Single mutations in a minibinder against a beta-hydroxyacyl-ACP dehydratase from a Myxococcales bacterium

Target sequence: MRWWFLDRIDALTSGETARGRKGCAGSEDYFADHFPGFPVVPGVVQIEALAQLSGKLVEVTVYDTDRRWVWPILSMVRKAKFRRFVRPGDTLVLHSKLLEIRQESAICRVHGEVDGAKTIDAELLFVFSPEGLDGDEAQAKLERLERENLKILWPGYADWARAHTPEAP

Starting binder, 64 residues: QNYSEEEIQVIHLLSSLLALEKLRKDGIYPKIILEDGYLVFTEIISKEEFKKLIKEVKKKYFGQ

Folding the sequences together gives this model.
Amino acid sequence: MRWWFLDRIDALTSGETARGRKGCAGSEDYFADHFPGFPVVPGVVQIEALAQLSGKLVEVTVYDTDRRWVWPILSMVRKAKFRRFVRPGDTLVLHSKLLEIRQESAICRVHGEVDGAKTIDAELLFVFSPEGLDGDEAQAKLERLERENLKILWPGYADWARAHTPEAP
Amino acid sequence: QNYSEEEIQVIHLLSSLLALEKLRKDGIYPKIILEDGYLVFTEIISKEEFKKLIKEVKKKYFGQ
């Protein structure tokens, strides 16, 4: 099962930045174990939410420049510093800035915030094949699924798609 | 309430390891280290190595 830790893309500027959010509901499975009497959102959940937003930023950026869809994989987290705990009921606001993009990699500087206060900042390194997936059928299927995900997550998707996808299959 | 900067990192380290143990079902896990007050997620390690990492973190920072 794929975890959706990114609930909304509030803004995305291709090649530059994205902003999103994750609602942190008390019913989420990880609060039971982390920790009795002291429920907090685990660090890796915050990082994964930031990585999912950053991955979408990289995907859209590459498509805008190269007209191909890539599948960024988080290869390393560097300089991660946690500043505050995120608790049940918080909305974690996610920020990603694209620092560097190459044919097979990208680097994003990220931070999260709750009520205007930083919870985490980090540097995320992504790798991807410039050709996407092996096999035209697999690539097309995954691209279709990802476009459907973006429709759900990103209110700006329709405007972006019209400018970059003249035909809407 | 009044957690030091290091305590905040260590609590997030342990919570990350425990969450990954529960959430990841494919048997491969990131190595997570605390270095100079920062967490670094690097190379993939086995489930056995990951469990050893949890034990080491519990012993070193939580006296378990």

The site on the target comprised a helical segment around G43 and V44, an exposed strand edge running from S75 to F82, and loops bearing W3, H34, F35, F38, P42 and F85. The binder's first helix lay across this largely nonpolar surface, while its third strand paired with the target strand through backbone hydrogen bonds, binder L39 to target A80 and binder F41 to target V77.

All structures and binding effects reported here were predicted, and none were measured. Each candidate carried one binder mutation and was compared with the working design, the best sequence up to that point, which was initially the starting binder.

1. L20Y was a predicted downgrade to binding. L20, in the first helix, packed against target V44, and tyrosine did the same. Although binder E5 gained a salt bridge to target R83, the larger ring found no new partner of its own. A compact aliphatic side chain may have suited this nonpolar spot better, and leucine was retained.

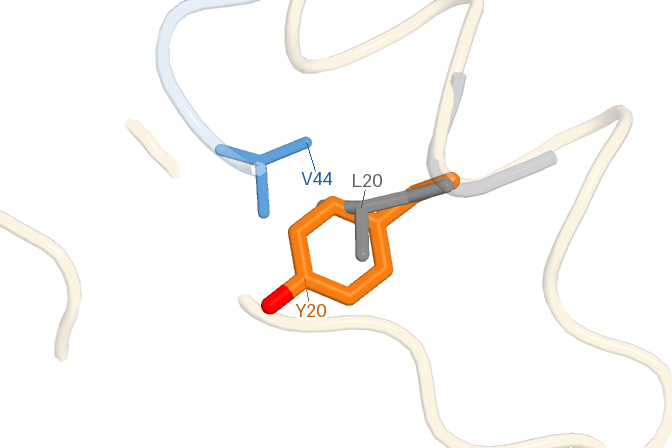
L20Y beside target V44, with the old side chain in gray, the new one in orange and target residues in blue. Only one of the repeated predictions is pictured each time, with dashes for its possible hydrogen bonds; only those that persist from model to model count as bonds in the text.

2. Carrying Q9F, the binder was predicted to bind far more weakly than the working design. Q9, in the first helix, lay against target F82 and hydrogen-bonded to its backbone. The candidate could not be placed reliably on the target, so its contacts were unknown. Phenylalanine cannot make that side-chain hydrogen bond, which, together with its bulk, may explain the loss.

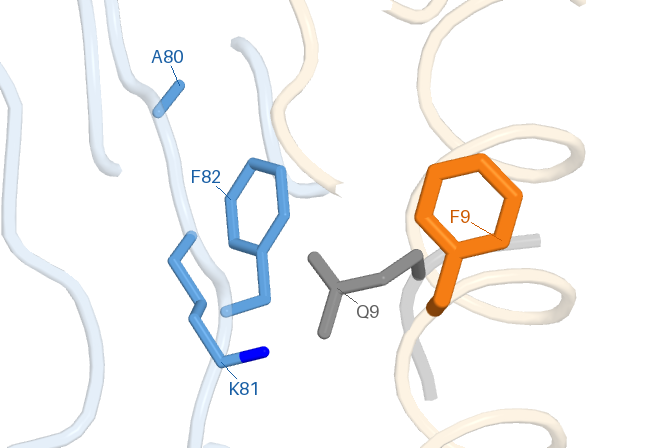
Q9F with target A80, K81 and F82.

3. Once I11F was introduced, the modelled interaction persisted essentially unaltered. Helical I11 touched only target F85, whereas phenylalanine also reached F35, F38 and V40. Elsewhere, binder E5 gained contacts with target K81 and R83, and binder H12 gained a hydrogen bond to the target G43 backbone, but binder S15 lost its own bond to G43 and its packing on P42. Gains and losses may have cancelled, and isoleucine stayed.

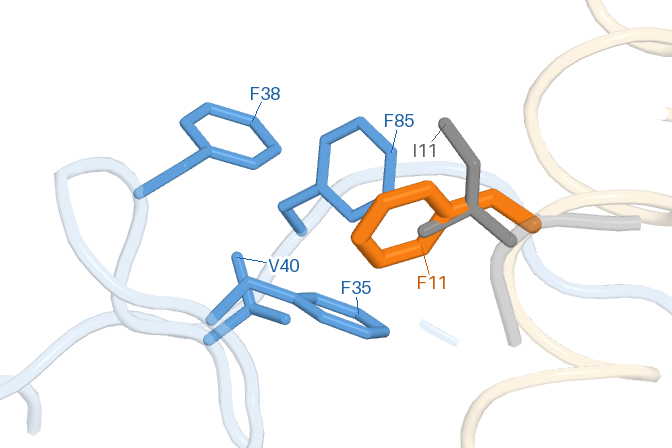
I11F with target F35, F38, V40 and F85.

4. K22R left predicted binding about as it was. K22, in the first helix, formed a salt bridge with target D33. Arginine preserved it, and also lay against target D29 and hydrogen-bonded to its backbone. Either positive side chain appeared to serve this acidic patch, and the mutation was not adopted.

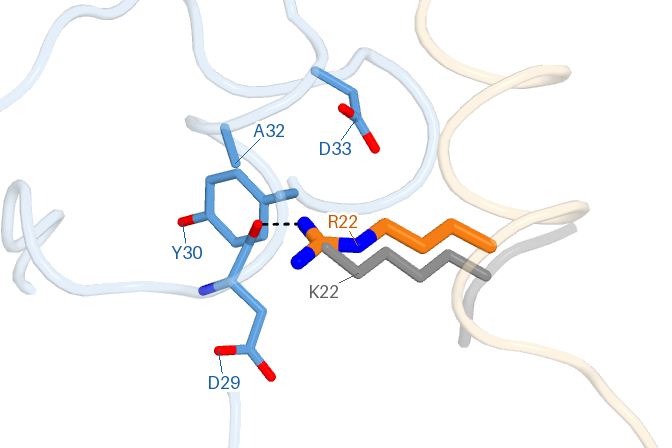
K22R with target D29, Y30, A32 and D33.

5. For the Y38F candidate, binding was expected to stay level with the working design. Y38, in the third strand, rested on target K79 and K81, as did phenylalanine. An aromatic ring can lie along the hydrocarbon part of a lysine, and the hydroxyl seemed to add little. Tyrosine remained in place.

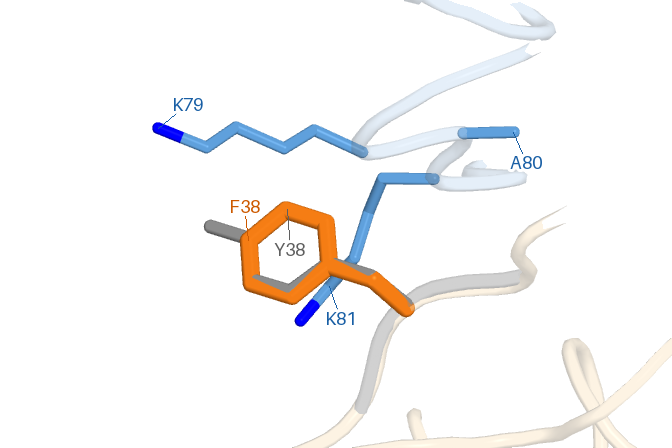
Y38F with target K79, A80 and K81.

6. S15Y amounted to a neutral mutation for predicted binding. Helical S15 packed against target H34, F35 and P42, with hydrogen bonds from its backbone to H34 and from its side chain to the G43 backbone. Tyrosine kept F35 and P42, added target V40 and bonded instead to the backbone of target F38. Binder A19 lost its backbone bond to H34, while binder E5 gained a salt bridge to target R83. One set of contacts had apparently been traded for another of similar value, and serine was kept.

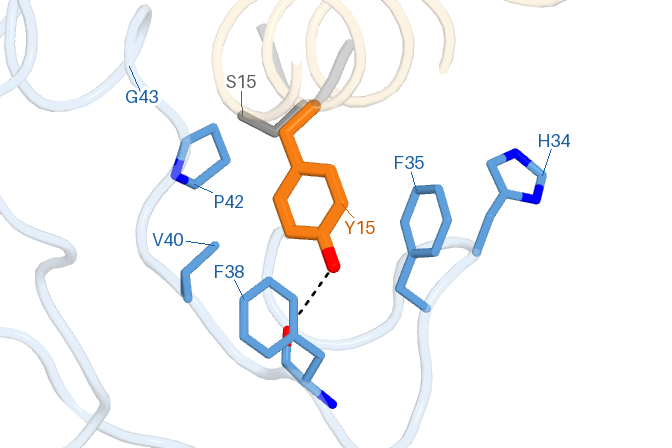
S15Y with target H34, F35, F38, V40, P42 and G43.

7. With L23I, the binder was probably no different in predicted strength from the working design. L23, in the first helix, packed on target W3, whereas isoleucine had no consistent contact with the target. The W3 contact therefore seemed to contribute little. The working design was unchanged.

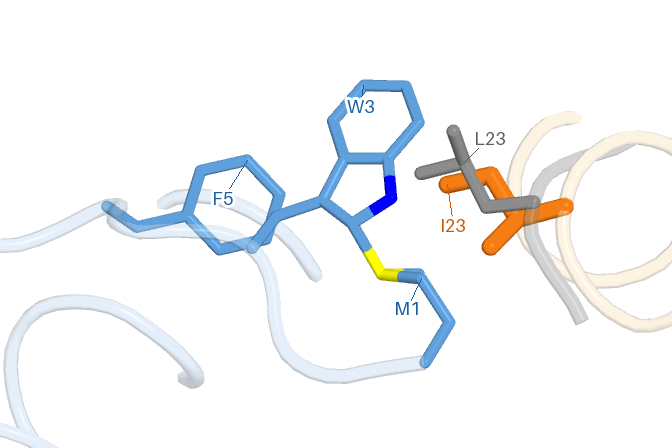
L23I with target M1, W3 and F5.

8. Once Q9W was introduced, the predicted interaction weakened sharply. As with phenylalanine, no dependable bound structure emerged. Tryptophan has a hydrogen-bond donor, but its large, rigid ring probably could not reproduce the way glutamine reached the backbone of target F82. Both results suggested that this position needed a slender polar side chain.

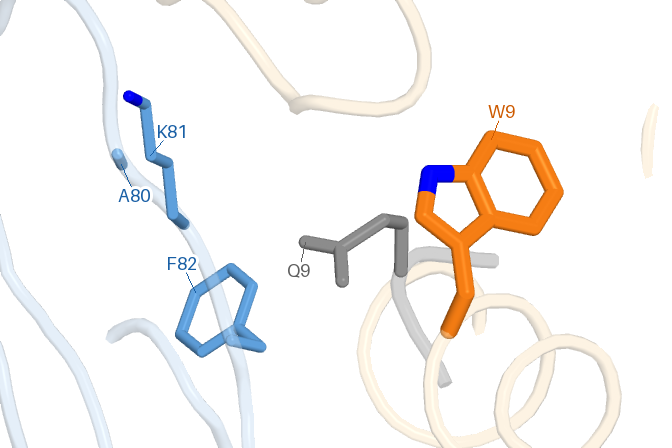
Q9W with target A80, K81 and F82.

9. E5N left computed binding largely as it was. E5, early in the first helix, formed a salt bridge with target K81, and the shorter, uncharged asparagine made no lasting target contact. Salt bridges at the rim of an interface compete with water and often add little, which may have been the case here. The mutation was not carried forward.

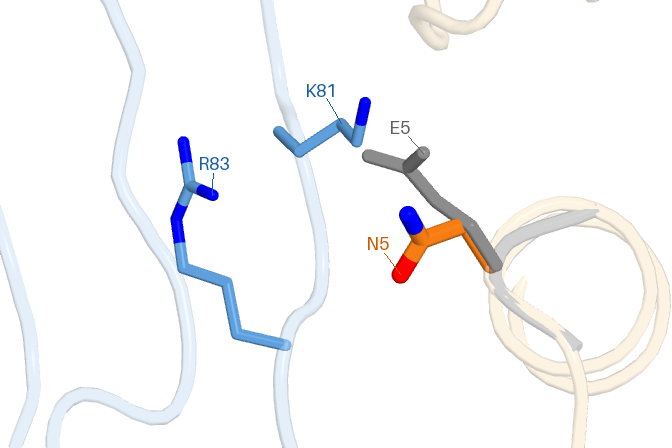
E5N with target K81 and R83.

10. For the I8W candidate, binding was expected to fall far below that of the working design. Helical I8 nestled against target F82, R83 and F85. The position of the mutant on the target was too uncertain for its contacts to be read. Tryptophan was plausibly too large for the space that isoleucine filled, and could have displaced the helix.

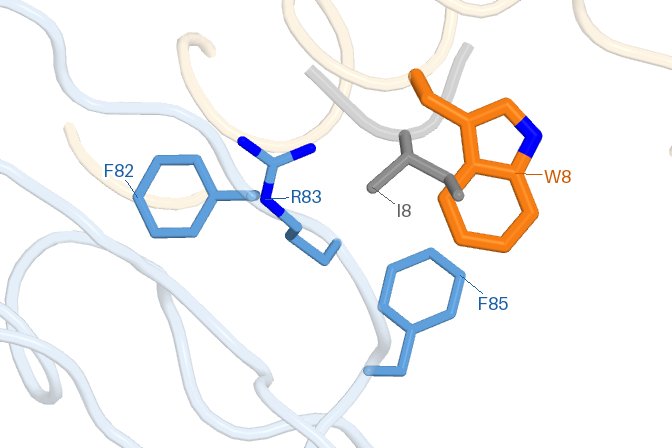
I8W with target F82, R83 and F85.

11. F41I was a predicted upgrade to binding. F41, in the third strand, packed on target V44, I47 and V77 and shared a backbone hydrogen bond with V77. Isoleucine kept the bond and the packing with V77 but gave up V44 and I47, while neighbouring binder T42 came to rest on target M76. The contacts alone did not explain the gain, although a smaller, beta-branched residue, which favors strand geometry, may have let the paired strands settle more comfortably. This candidate became the working design.

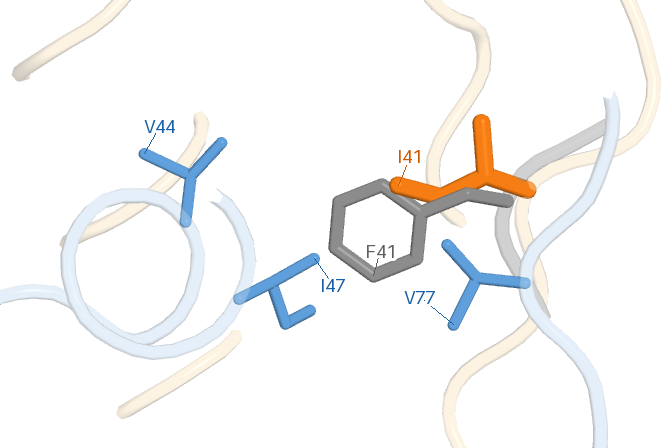
F41I with target V44, I47 and V77.

12. Carrying L39Y, the binder was probably weaker than the new working design, according to the prediction. L39, in the third strand, made a backbone hydrogen bond with target A80 and packed on F82. Tyrosine kept both and added packing on target I47 and A80, but binder G37 lost its backbone bond to target K81. Pushing a polar hydroxyl into nonpolar surroundings, or disturbing the end of the strand pairing, may have outweighed the extra packing. Leucine was retained.

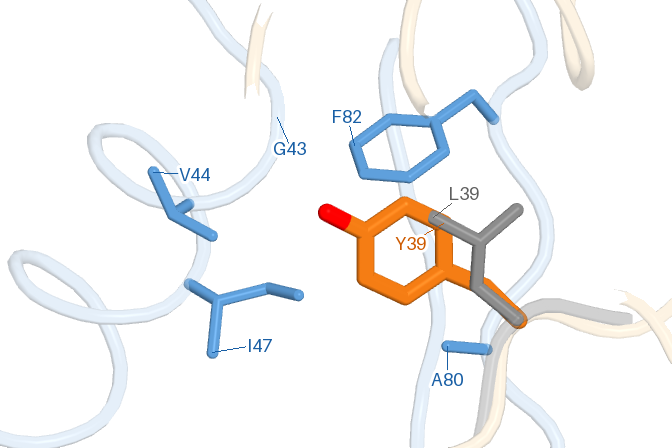
L39Y with target G43, V44, I47, A80 and F82.

13. Once L39E was introduced, the modelled interaction weakened greatly. Glutamate kept the backbone bond to target A80 and the contact with F82, and binder G37 again lost its bond to target K81. That shared loss could not explain why glutamate cost more than tyrosine. The likelier reason was that a charge is much harder than a hydroxyl to shield from water beside a phenylalanine ring.

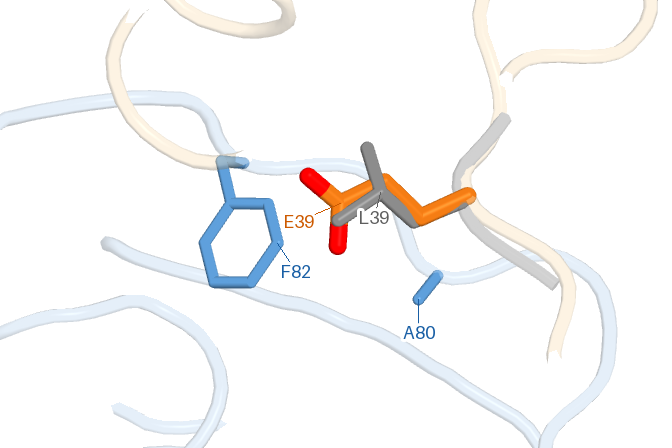
L39E with target A80 and F82.

14. S15A left predicted binding at about the same level. In the current working design, S15 packed on target H34, F35 and P42, and alanine kept the last two. Since alanine, serine and tyrosine had all been tolerated, the serine hydroxyl appeared dispensable. The working design kept serine.

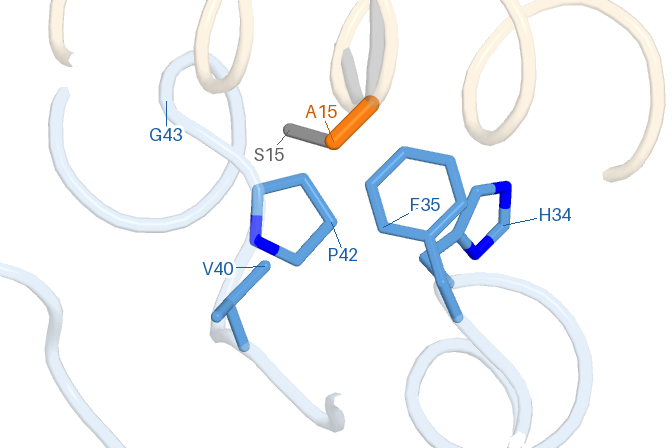
S15A with target H34, F35, V40, P42 and G43.

15. When L23I was considered again, now alongside I41, binding was expected to stay level with the working design. This time isoleucine packed on target W3 just as leucine did. The outcome was thus similar with or without the contact, consistent with a minor role for this position, and leucine stayed.

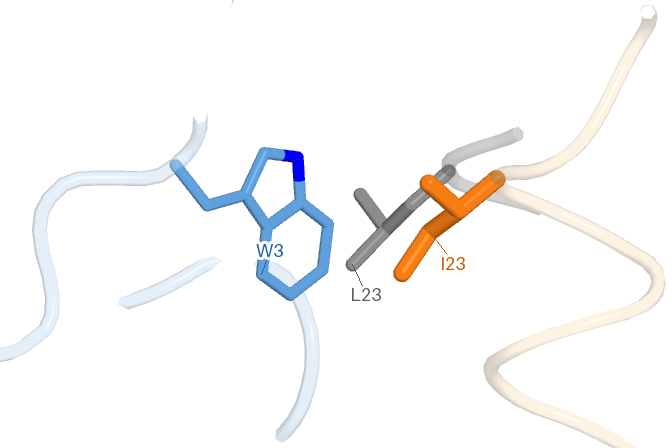
L23I with target W3.

16. V40Y represented a predicted upgrade to binding. Binder V40, in the third strand, only grazed target V77, whereas tyrosine packed against target R78 and K79. Its ring could lie along these long basic side chains, much as binder Y38 did on K79 and K81, and probably put an underused position to work. The mutation was adopted.

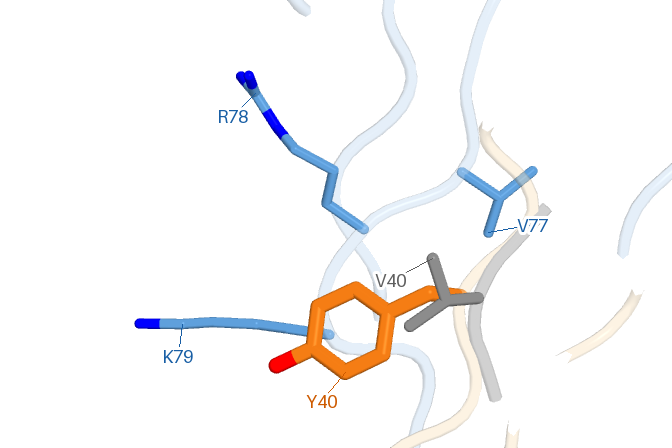
V40Y with target V77, R78 and K79.

The best design overall carried V40Y and F41I. It was predicted to bind far better than the starting binder, with a confidently modelled interface.

Final binder: QNYSEEEIQVIHLLSSLLALEKLRKDGIYPKIILEDGYLYITEIISKEEFKKLIKEVKKKYFGQ

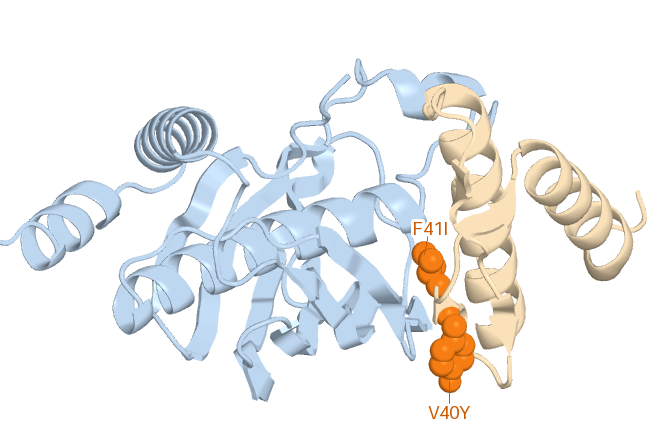
The final complex, with the target in pale blue, the binder in pale orange and the side chains that differ from the start as orange spheres.

Taken together, the predictions favored a binder that paired with the target's strand edge and laid a closely fitting helix beside it. Along the binder strand, they favored alternating side chains: aromatic rings at 38 and 40 over target R78, K79 and K81, and aliphatic residues at 39 and 41, with leucine against target F82 and isoleucine against target V77. In the binder helix, they favored isoleucine at 8 against target F82 and F85, glutamine at 9 to reach the F82 backbone, and leucine at 20 on target V44. Binder H12 and S16 also contacted the target around G43 and V44, but were never varied.

Binder positions 5, 11, 15, 22 and 23 tolerated the substitutions tried, and extra contacts there brought no predicted gain. The changes to avoid were bulky aromatics at 8 and 9, a negative charge at 39 and, less severely, tyrosine at 20 or 39.